# Side-chain changes in a minibinder against ribonuclease H

The target is ribonuclease H from Candidatus Woesebacteria.

Target sequence: MPHYSVLEVFTDGGSRGNPGPGASSFIAYKDNSKLYEHSYFLKNTTNNIAEYFALLMAVYWLTKNVDLKNISKCTFHLDSELVVKQMTGEYKIKNQKLKEIAIEIKKLLPLFGDNYNFVHINREKNVEADLLVNKEIDENI

Starting binder sequence: QLTINQEFALVPLRAVHGIRKKYFKRMKELKAEGSPEAKKEYAEIEKELDEMKEMRSGILSTLGLPDSYEMPN

Co-folded model of the target and the binder:
């Protein structure tokens, strides 16, 4: 039976203050089942840096733990319009720190072939990833 | 051998290394130029590096590394 799987990935990052204590999180679903979730504490960060690290961590984990040849589509869902538009090339990345993180992401994306995209979603559709961020921050401050 | 949290810490550490490497190179160029505009940019880079200091320290701590650690090229 020929089939390919679909990945839905939700990322979030945030900080308390700009800069301040923050965290990055992602949740990966494969064919509507939760595959993995993770969060990481960033002792002092900005919202945009944390959001970019969340995407980088998600992309990295997938390249190490999923056979991407069997994936027909991987959709990255972000509630950051800025990050989505910067990753699609609609906006230029002028901030040097964000540009360097984006470079690391872009080194890994060819492993997905053409089978990925980035989608901006409303915050209310990203509640699980947001809860992971807040829990991670609360546990570390 | 590494915990999962240590594996994920290597990811932001590599990005932070790239940022620092480019900033240090730019600071050398700006010091050699020495114009008022170059001095302003140099100070801005110092501020950016200072703002990353605690984040970098936290990442290094996850890896069991001291703040003095410098990633090899």
């Amino acid at each position: 039976m020929p089939h390919y799987s679909v990945l839905e990935v939700f990322t979030d990052g945030g900080s308390r203050g700009n800069p301040g204590p923050g965290a990055s999180s992602f949740i990966a679903y494969k064919d509507n089942s939760k595959l993995y979730e993770h969060s990481y504490f960033l002792k002092n960060t900005t919202n945009n840096i944390a959001e970019y690290f969340a995407l980088l961590m998600a992309v990295y984990w997938l390249t190490k733990n999923v056979d991407l040849k069997n994936i027909s589509k991987c959709t990255f869902h972000l509630d950051s319009e800025l990050v989505v538009k910067q990753m699609t090339g609609e906006y230029k990345i002028k901030n040097q720190k964000l540009k360097e993180i984006a470079i690391e992401i872009k080194k890994l994306l060819p492993l997905f072939g053409d089978n990925y995209n980035f989608v901006h979603i409303n915050r209310e559709k990203n509640v699980e990833a947001d809860l992971l961020v807040n829990k991670e921050i609360d546990e570390n401050i | 051998q590494l915990t999962i949290n240590q594996e994920f810490a290597l990811v932001p550490l590599r990005a932070v290394h790239g940022i620092r490497k480019k900033y240090f190179k730019r600071m050398k160029e700006l010091k050699a130029e020495g114009s008022p505009e170059a001095k302003k940019e140099y100070a801005e880079i110092e501020k950016e590096l200072d703002e990353m200091k605690e984040m970098r320290s936290g990442i290094l701590s996850t890896l069991g590394l001291p703040d003095s650690y410098e990633m090899p090229n």

All structures and effects on binding described here are inferred by computation, not observed in experiments.

## Design 1

Lys22→Ala/Asp50→Glu is predicted to be beneficial and becomes the parent, the design on which further changes are made until one improves on it. In the binder's first helix, Lys22 forms a salt bridge with target Glu100, whereas alanine only grazes Glu100 and nearby Gln96. Position 50, in the second helix, has no lasting target contact with either side chain. Binder Met55 gains target Thr45, while binder Glu51 loses its salt bridge to target Lys97. These contacts do not readily explain the gain.

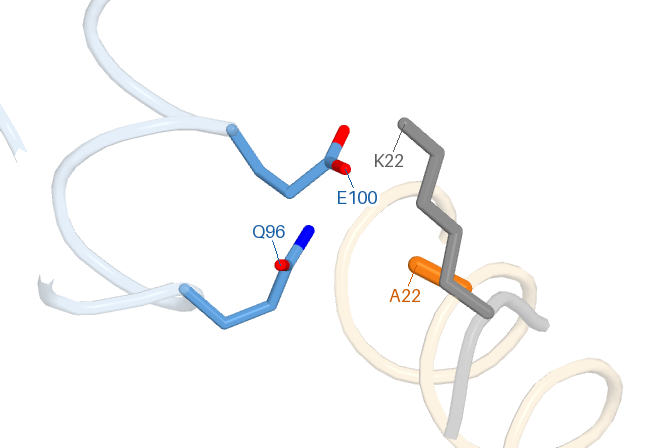
Lys22→Ala near target Gln96 and Glu100, with the old side chain gray, the new one orange and target residues blue. Throughout, dashed lines are the polar contacts of just the one model drawn; the text counts only contacts that most of the models share.

## Design 2

Glu54→Thr/Thr62→Gly comes out far behind in the prediction. Thr54 still rests against target Asn44, but Gly62 gives up both the hydrogen bond and the packing that threonine makes with target Tyr40. Binder Met55 also loses target Leu42, Thr45 and Ile49. Glycine may loosen the second helix, although its effect is not isolated.

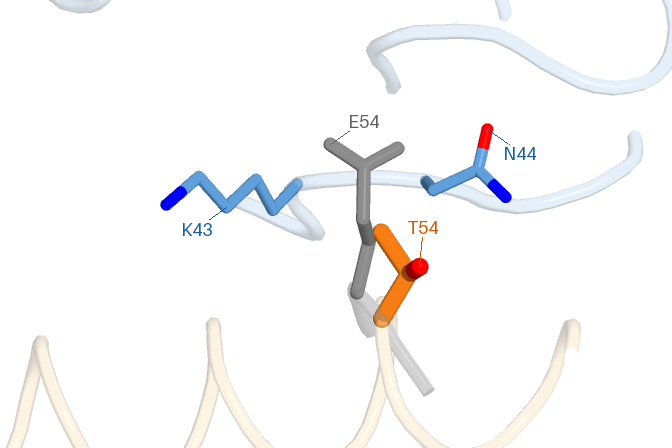
Glu54→Thr beside target Lys43 and Asn44.

## Design 3

Tyr23→Phe/Ile59→Met is predicted to bind more tightly, and both changes are carried forward. Phe23 keeps the ring's contacts with target Gln96 and Lys97, suggesting that the hydroxyl is dispensable. Where Ile59 only brushes target Tyr40, the longer, flexible methionine reaches target Phe53, a plausible hydrophobic gain. Binder Pro12 and Ala22 pick up target Met57 and Gln96, respectively, and binder Glu48 adds a backbone hydrogen bond with target Lys97.

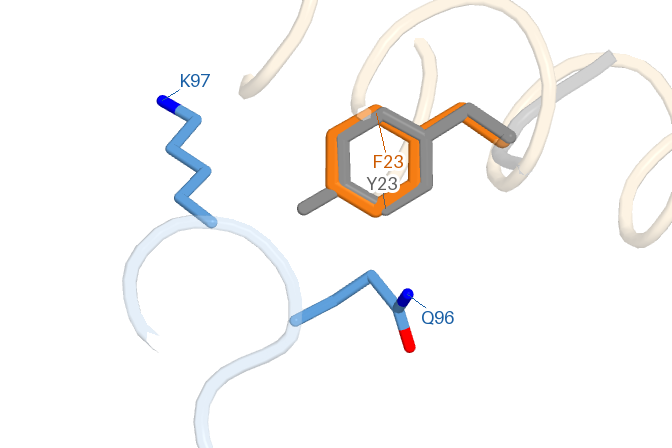
Tyr23→Phe with target Gln96 and Lys97.

## Design 4

Met55→Leu/Met59→Glu is predicted to be deleterious relative to the new parent. Met55 lies against target Leu42, Ile49 and Phe53, of which leucine retains only Leu42. Glu59 also leaves Phe53 and hydrogen-bonds to target Tyr40, while binder Thr62 loses its own bond to that tyrosine. The new polar contact appears to be poor compensation for uncovering a hydrophobic patch.

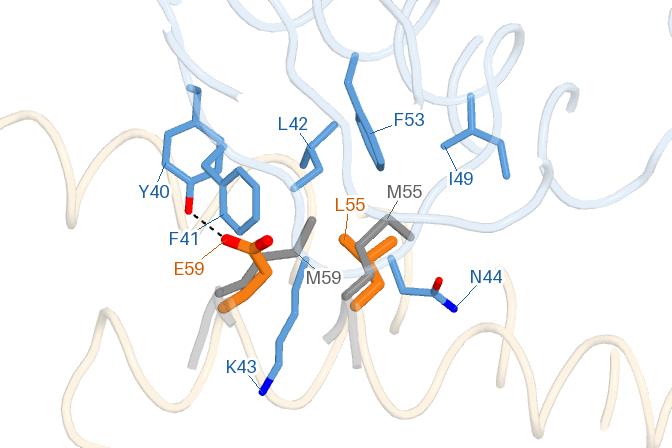
Met55→Leu/Met59→Glu among target Tyr40, Leu42, Ile49 and Phe53.

## Design 5

With Phe8→Tyr/Val11→Met, the design is predicted to bind more weakly. Phe8 sits in a largely aromatic pocket of target Phe26, Tyr36, His38, Met57 and Trp61. Tyrosine gains a hydrogen bond to Trp61 but loses Phe26 and Met57, perhaps because accommodating the hydroxyl shifts the ring. Met11 touches target Leu56 and Tyr60, just as valine does.

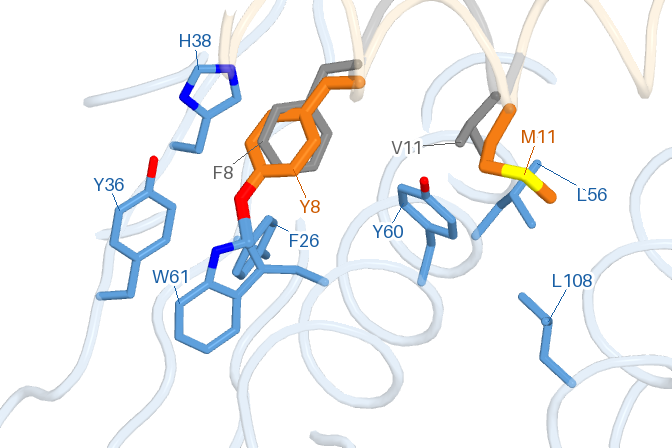
Phe8→Tyr/Val11→Met with target Phe26, His38, Leu56, Tyr60 and Trp61.

## Design 6

Phe8→Tyr/Glu51→Val is predicted to destabilize the complex severely. This time Tyr8 keeps target Phe26 and Met57 and gains Tyr40, but loses Tyr36 and Trp61, again failing to reproduce the phenylalanine fit. Val51 preserves the backbone hydrogen bond with target Asn44 and adds contact with target Pro19, while binder Glu48 loses its backbone bond with target Lys97. Either change could contribute to the decline.

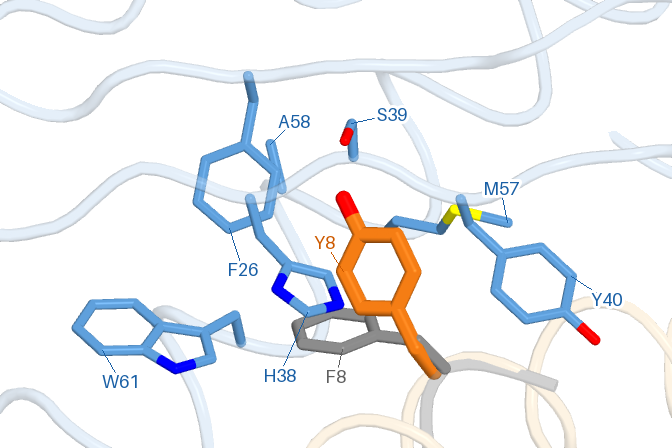
Phe8→Tyr amid target Phe26, His38, Tyr40, Met57 and Trp61.

## Design 7

The prediction puts Ala22→Val/Glu51→Arg far behind the parent. Valine meets target Gln96 as alanine does, but Arg51 loses the backbone hydrogen bond with target Asn44 and scarcely reaches that residue. Binder Thr62 also stops packing against target Tyr40. Reversing the charge at position 51 may be unfavorable near the target's Lys43 and Lys97.

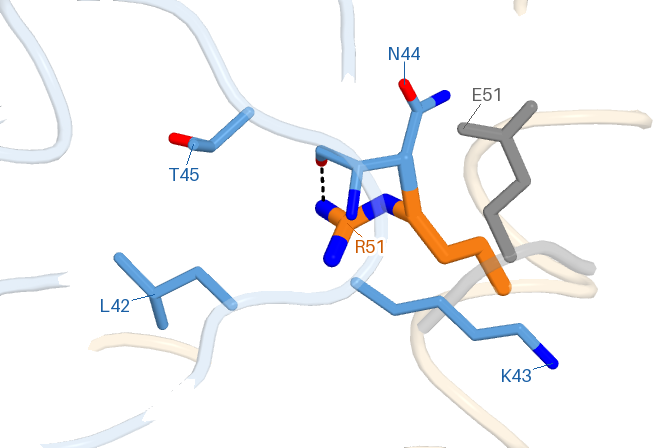
Glu51→Arg near target Lys43, Asn44 and Thr45, with the old binder laid onto the new pose.

## Design 8

Ile19→Phe/Glu51→Tyr is predicted to be highly damaging. Phe19 keeps isoleucine's partners, target Lys97 and Glu100, and Tyr51 holds the backbone bond with target Asn44 while reaching target Pro19. The losses lie elsewhere: binder Glu48 gives up its packing and backbone bond with target Lys97, and binder Pro12 leaves target Met57. The added rings may crowd the area around that lysine.

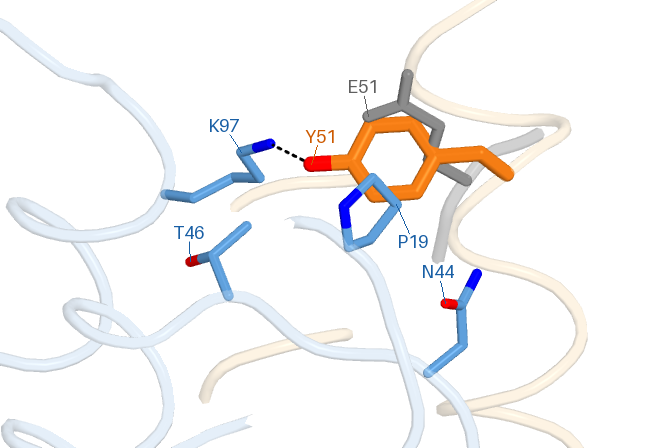
Glu51→Tyr with target Pro19, Asn44, Thr46 and Lys97.

## Design 9

Phe8→Thr/Met59→Val comes out far behind in the prediction. The binder cannot be placed reliably, so its new contacts are unknown. Both replacements are short, β-branched and less suited to a helix. They would plausibly underfill the aromatic pocket occupied by binder Phe8 and fall short of target Phe53.

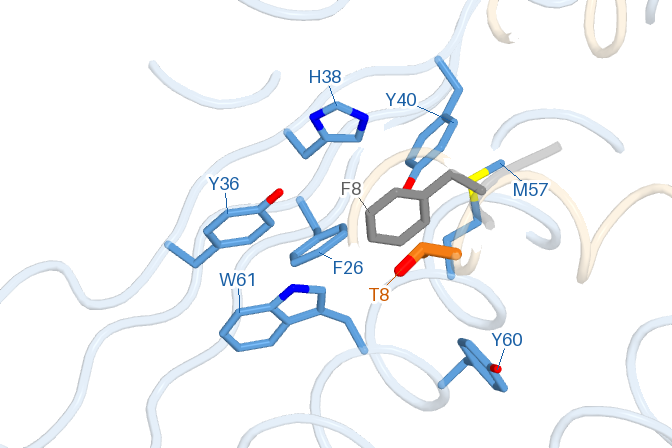
Phe8→Thr with target residues including Phe26, His38, Met57 and Trp61.

## Design 10

Weaker binding is predicted for Ala22→Ile/Met59→Val. Ile22 keeps target Gln96 and adds Glu100, but Val59 loses target Phe53 and only skims Tyr40, much like the original isoleucine. Binder Pro12 also loses target Met57. Extra contacts at the polar edge seem not to make up for lost hydrophobic packing.

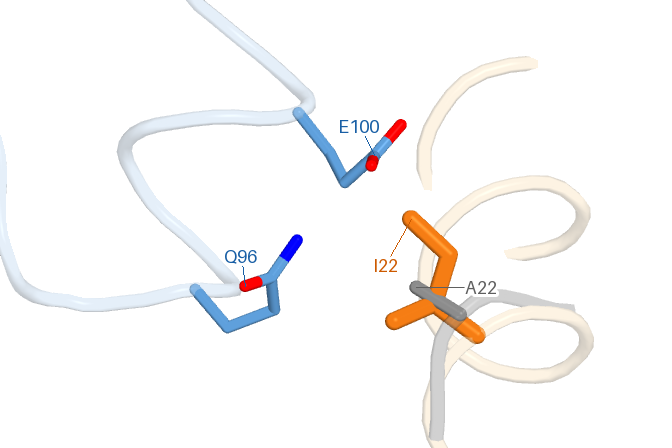
Ala22→Ile beside target Gln96 and Glu100.

## Design 11

Glu7→Ala/Ala9→Glu is predicted to be deleterious. Position 7 loses a marginal contact with target Tyr60. Ala9 fits against target Tyr40, whereas glutamate makes only glancing contact there and with target His38, suggesting that a small nonpolar group suits the site better. Other contacts shift too: binder Phe8 trades target Tyr36 for Tyr60, and binder Ala15 leaves target Ile101.

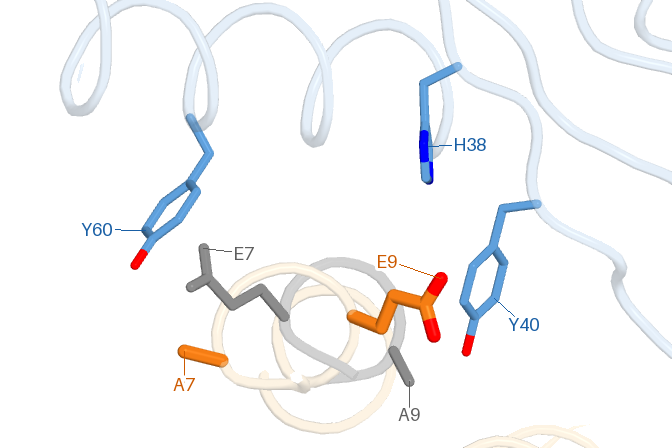
Glu7→Ala/Ala9→Glu near target His38, Tyr40 and Tyr60.

## Design 12

Ala22→Gln/Phe23→Leu is predicted to destabilize the complex. Gln22 extends from target Gln96 to Glu100, but Leu23 makes no sustained contact where phenylalanine covers target Gln96 and Lys97. Binder Glu48 also loses its backbone bond with that lysine. A flat ring may offer the carbon portions of these long polar side chains a surface that leucine cannot.

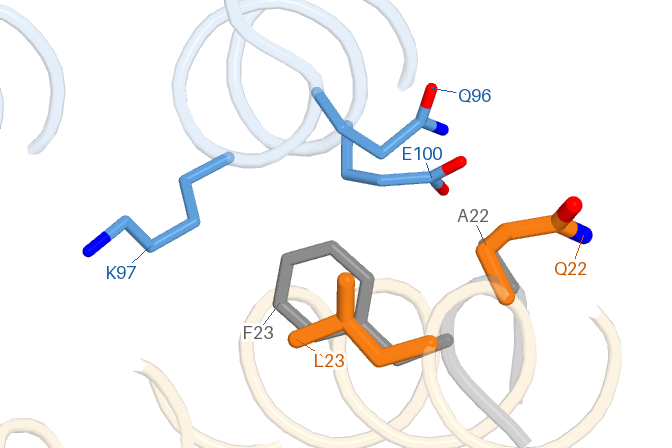
Ala22→Gln/Phe23→Leu with target Gln96, Lys97 and Glu100.

## Design 13

Ala15→Gly/Glu48→Asp is predicted to be neutral, and design 3 remains the parent. Glycine gives up alanine's close fit against target Phe53 and Ile101. Asp48 loses the backbone bond with target Lys97 but keeps the packing and salt bridge, so the charge may matter more than side-chain length. The contacts do not explain why glycine is tolerated.

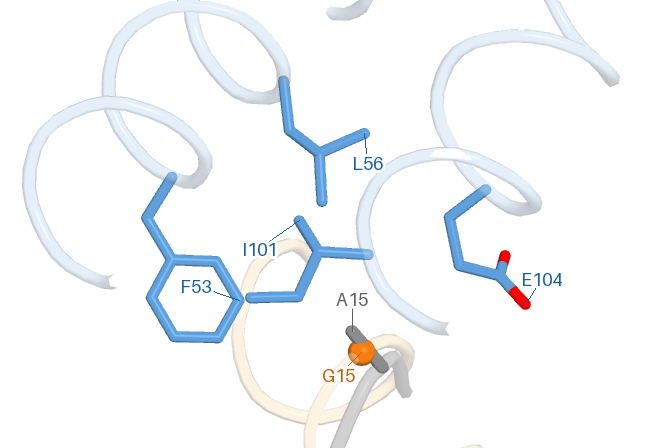
Ala15→Gly facing target Phe53, Leu56, Ile101 and Glu104.

## Design 14

Glu48→Val/Glu54→Arg is predicted to be severely damaging. No dependable bound arrangement emerges, so any explanation rests on the parent. Valine cannot replace the salt bridge from Glu48 to target Lys97, and Arg54 would bring positive charge to the contact with target Asn44, next to Lys43. Both changes plausibly worsen the charge match.

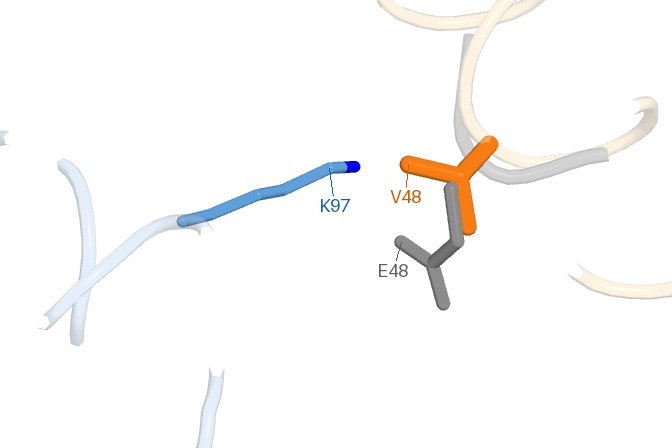
Glu48→Val near target Lys97, with the variant laid onto the earlier design's pose.

## Design 15

Ile19→Val/Met59→Phe comes out behind in the prediction. Val19 still meets target Lys97 and Glu100, and Phe59 spreads from target Phe53 onto Tyr40 and Leu42. However, binder Pro12, Ala15 and Phe23 lose target Met57, Phe53 and Lys97, respectively. The larger ring, the shorter valine or both may alter how the first helix is seated.

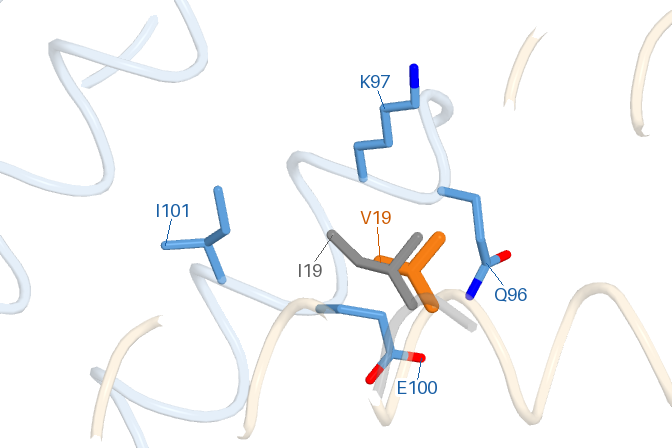
Ile19→Val among target Gln96, Lys97, Glu100 and Ile101.

## Design 16

Phe8→Tyr/Ile19→Phe is predicted to bind much more weakly. As in design 5, Tyr8 hydrogen-bonds to target Trp61 and leaves Phe26 and Met57. Phe19 retains target Lys97 and Glu100, but binder Glu48 loses its backbone bond with the lysine, as in design 8. Both sites may resist these larger side chains, though neither is tested alone.

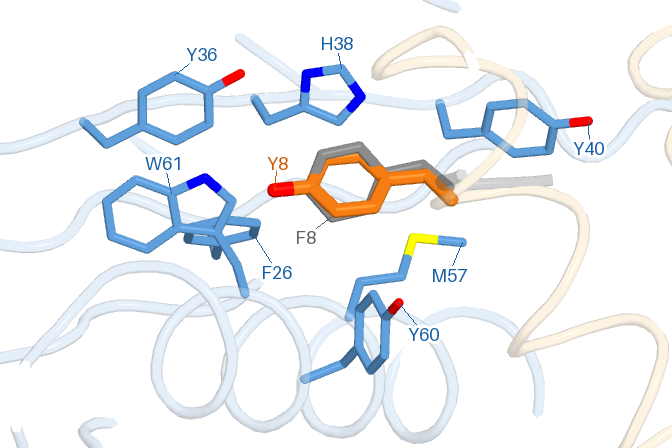
Phe8→Tyr with target Phe26, Tyr36, His38, Met57, Tyr60 and Trp61.

## Design 17

Strong destabilization is predicted for Asn5→Thr/Met55→Trp. Thr5 largely loses asparagine's contact with target Tyr40. Trp55 meets target Leu42, Ile49 and Phe53 as methionine does, so its bulk brings no new partner. The rigid indole may disturb the wider fit, since binder Phe8 loses target Tyr36 and binder Thr62 no longer packs against target Tyr40.

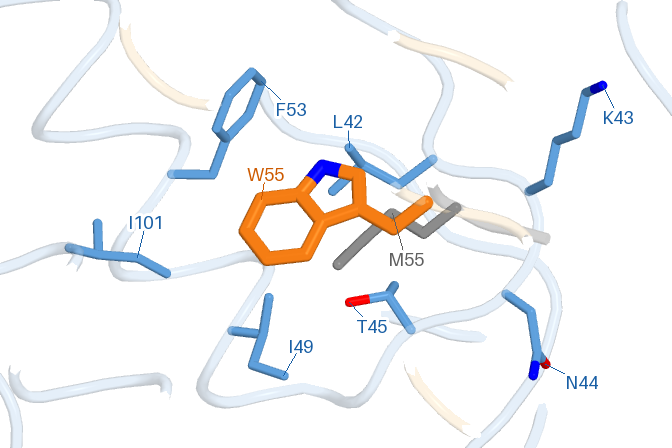
Met55→Trp beside target Leu42, Ile49 and Phe53.

## Design 18

Arg14→Glu/Glu51→Leu is predicted to be deleterious. Position 14 stays in faint contact with target Glu104, but now carries a like charge that may repel it. Leu51 keeps the backbone bond with target Asn44, while binder Glu48 loses its own with target Lys97. As with valine and tyrosine at position 51, preserving the Asn44 bond does not ensure a good outcome.

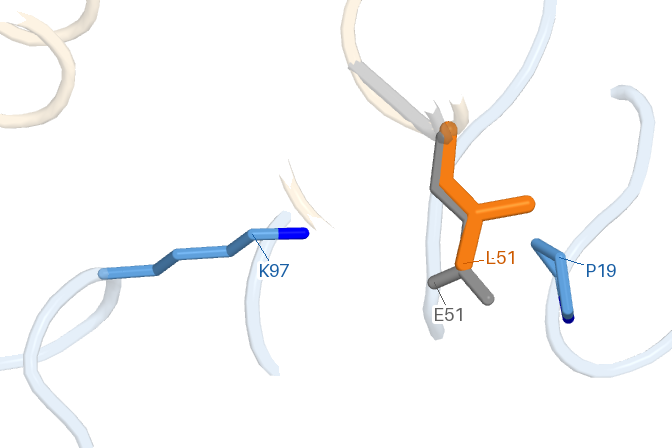
Glu51→Leu with target Pro19 and Lys97.

## Design 19

Asn5→Glu/Pro12→Met is predicted to stabilize the complex, and both changes are kept. Glu5 stays against target Tyr40 and adds a hydrogen bond to target His38. Met12 retains proline's contacts with target Phe53 and Met57 and extends to Tyr40; removing a proline may also regularize the helix. Binder Ile4 gains target Trp61, and binder Phe8 exchanges target Tyr36 for Tyr40 and Tyr60, while binder Thr62 releases Tyr40. The credit cannot be assigned to either change alone.

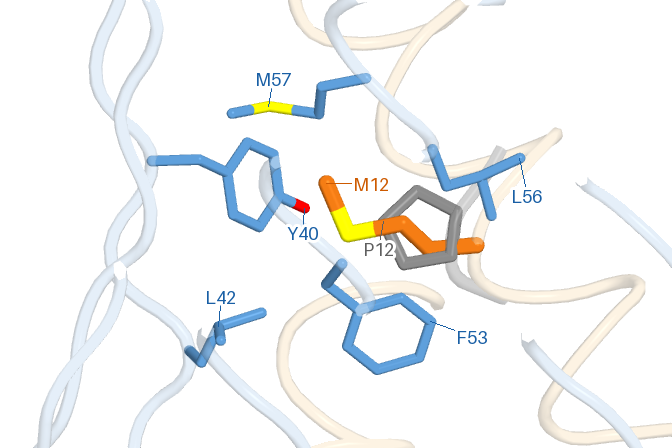
Pro12→Met among target Tyr40, Leu42, Phe53, Leu56 and Met57.

## What the predictions favor

Design 19 is the best overall and comes out far ahead of the starting binder in the prediction. It carries Asn5→Glu/Pro12→Met/Lys22→Ala/Tyr23→Phe/Asp50→Glu/Ile59→Met.

Final binder sequence: QLTIEQEFALVMLRAVHGIRKAFFKRMKELKAEGSPEAKKEYAEIEKELEEMKEMRSGMLSTLGLPDSYEMPN

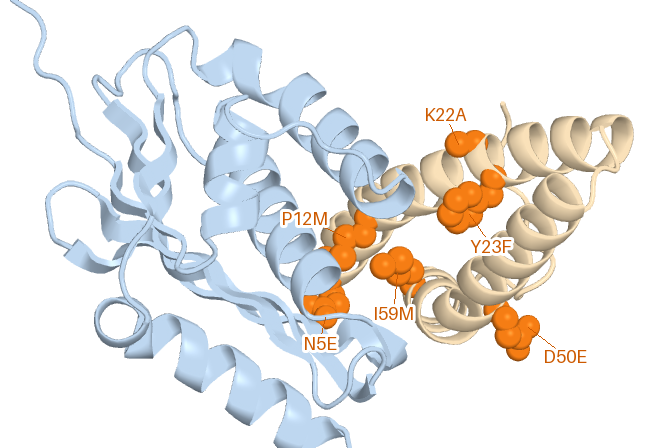
The final complex, with the target pale blue, the binder pale orange and side chains that differ from the start as orange spheres.

Because every design pairs its changes, preferences at single positions are inferences. The predictions favor a hydrophobic center, with binder Phe8 in the pocket around target Phe26 and Trp61, and flexible methionines at binder positions 12, 55 and 59 converging on target Phe53. Binder Ala9, Val11 and Ala15 supply compact packing alongside.

At the polar edges, they favor binder Glu5 by target His38, and binder Ile19, a small Ala22 and an aromatic Phe23 along target Gln96, Lys97 and Glu100. The second helix does best with an acid at position 48 facing target Lys97 and with glutamates at 51 and 54 near target Asn44.

The predictions disfavor tyrosine or threonine at binder position 8, branched or aromatic replacements for Met55 and Met59, charge at 9 or 59, phenylalanine at 19, glycine at 62, and loss of the second helix's interfacial acids. Added bulk or a new hydrogen bond appears worthwhile only when the central packing and charge match survive.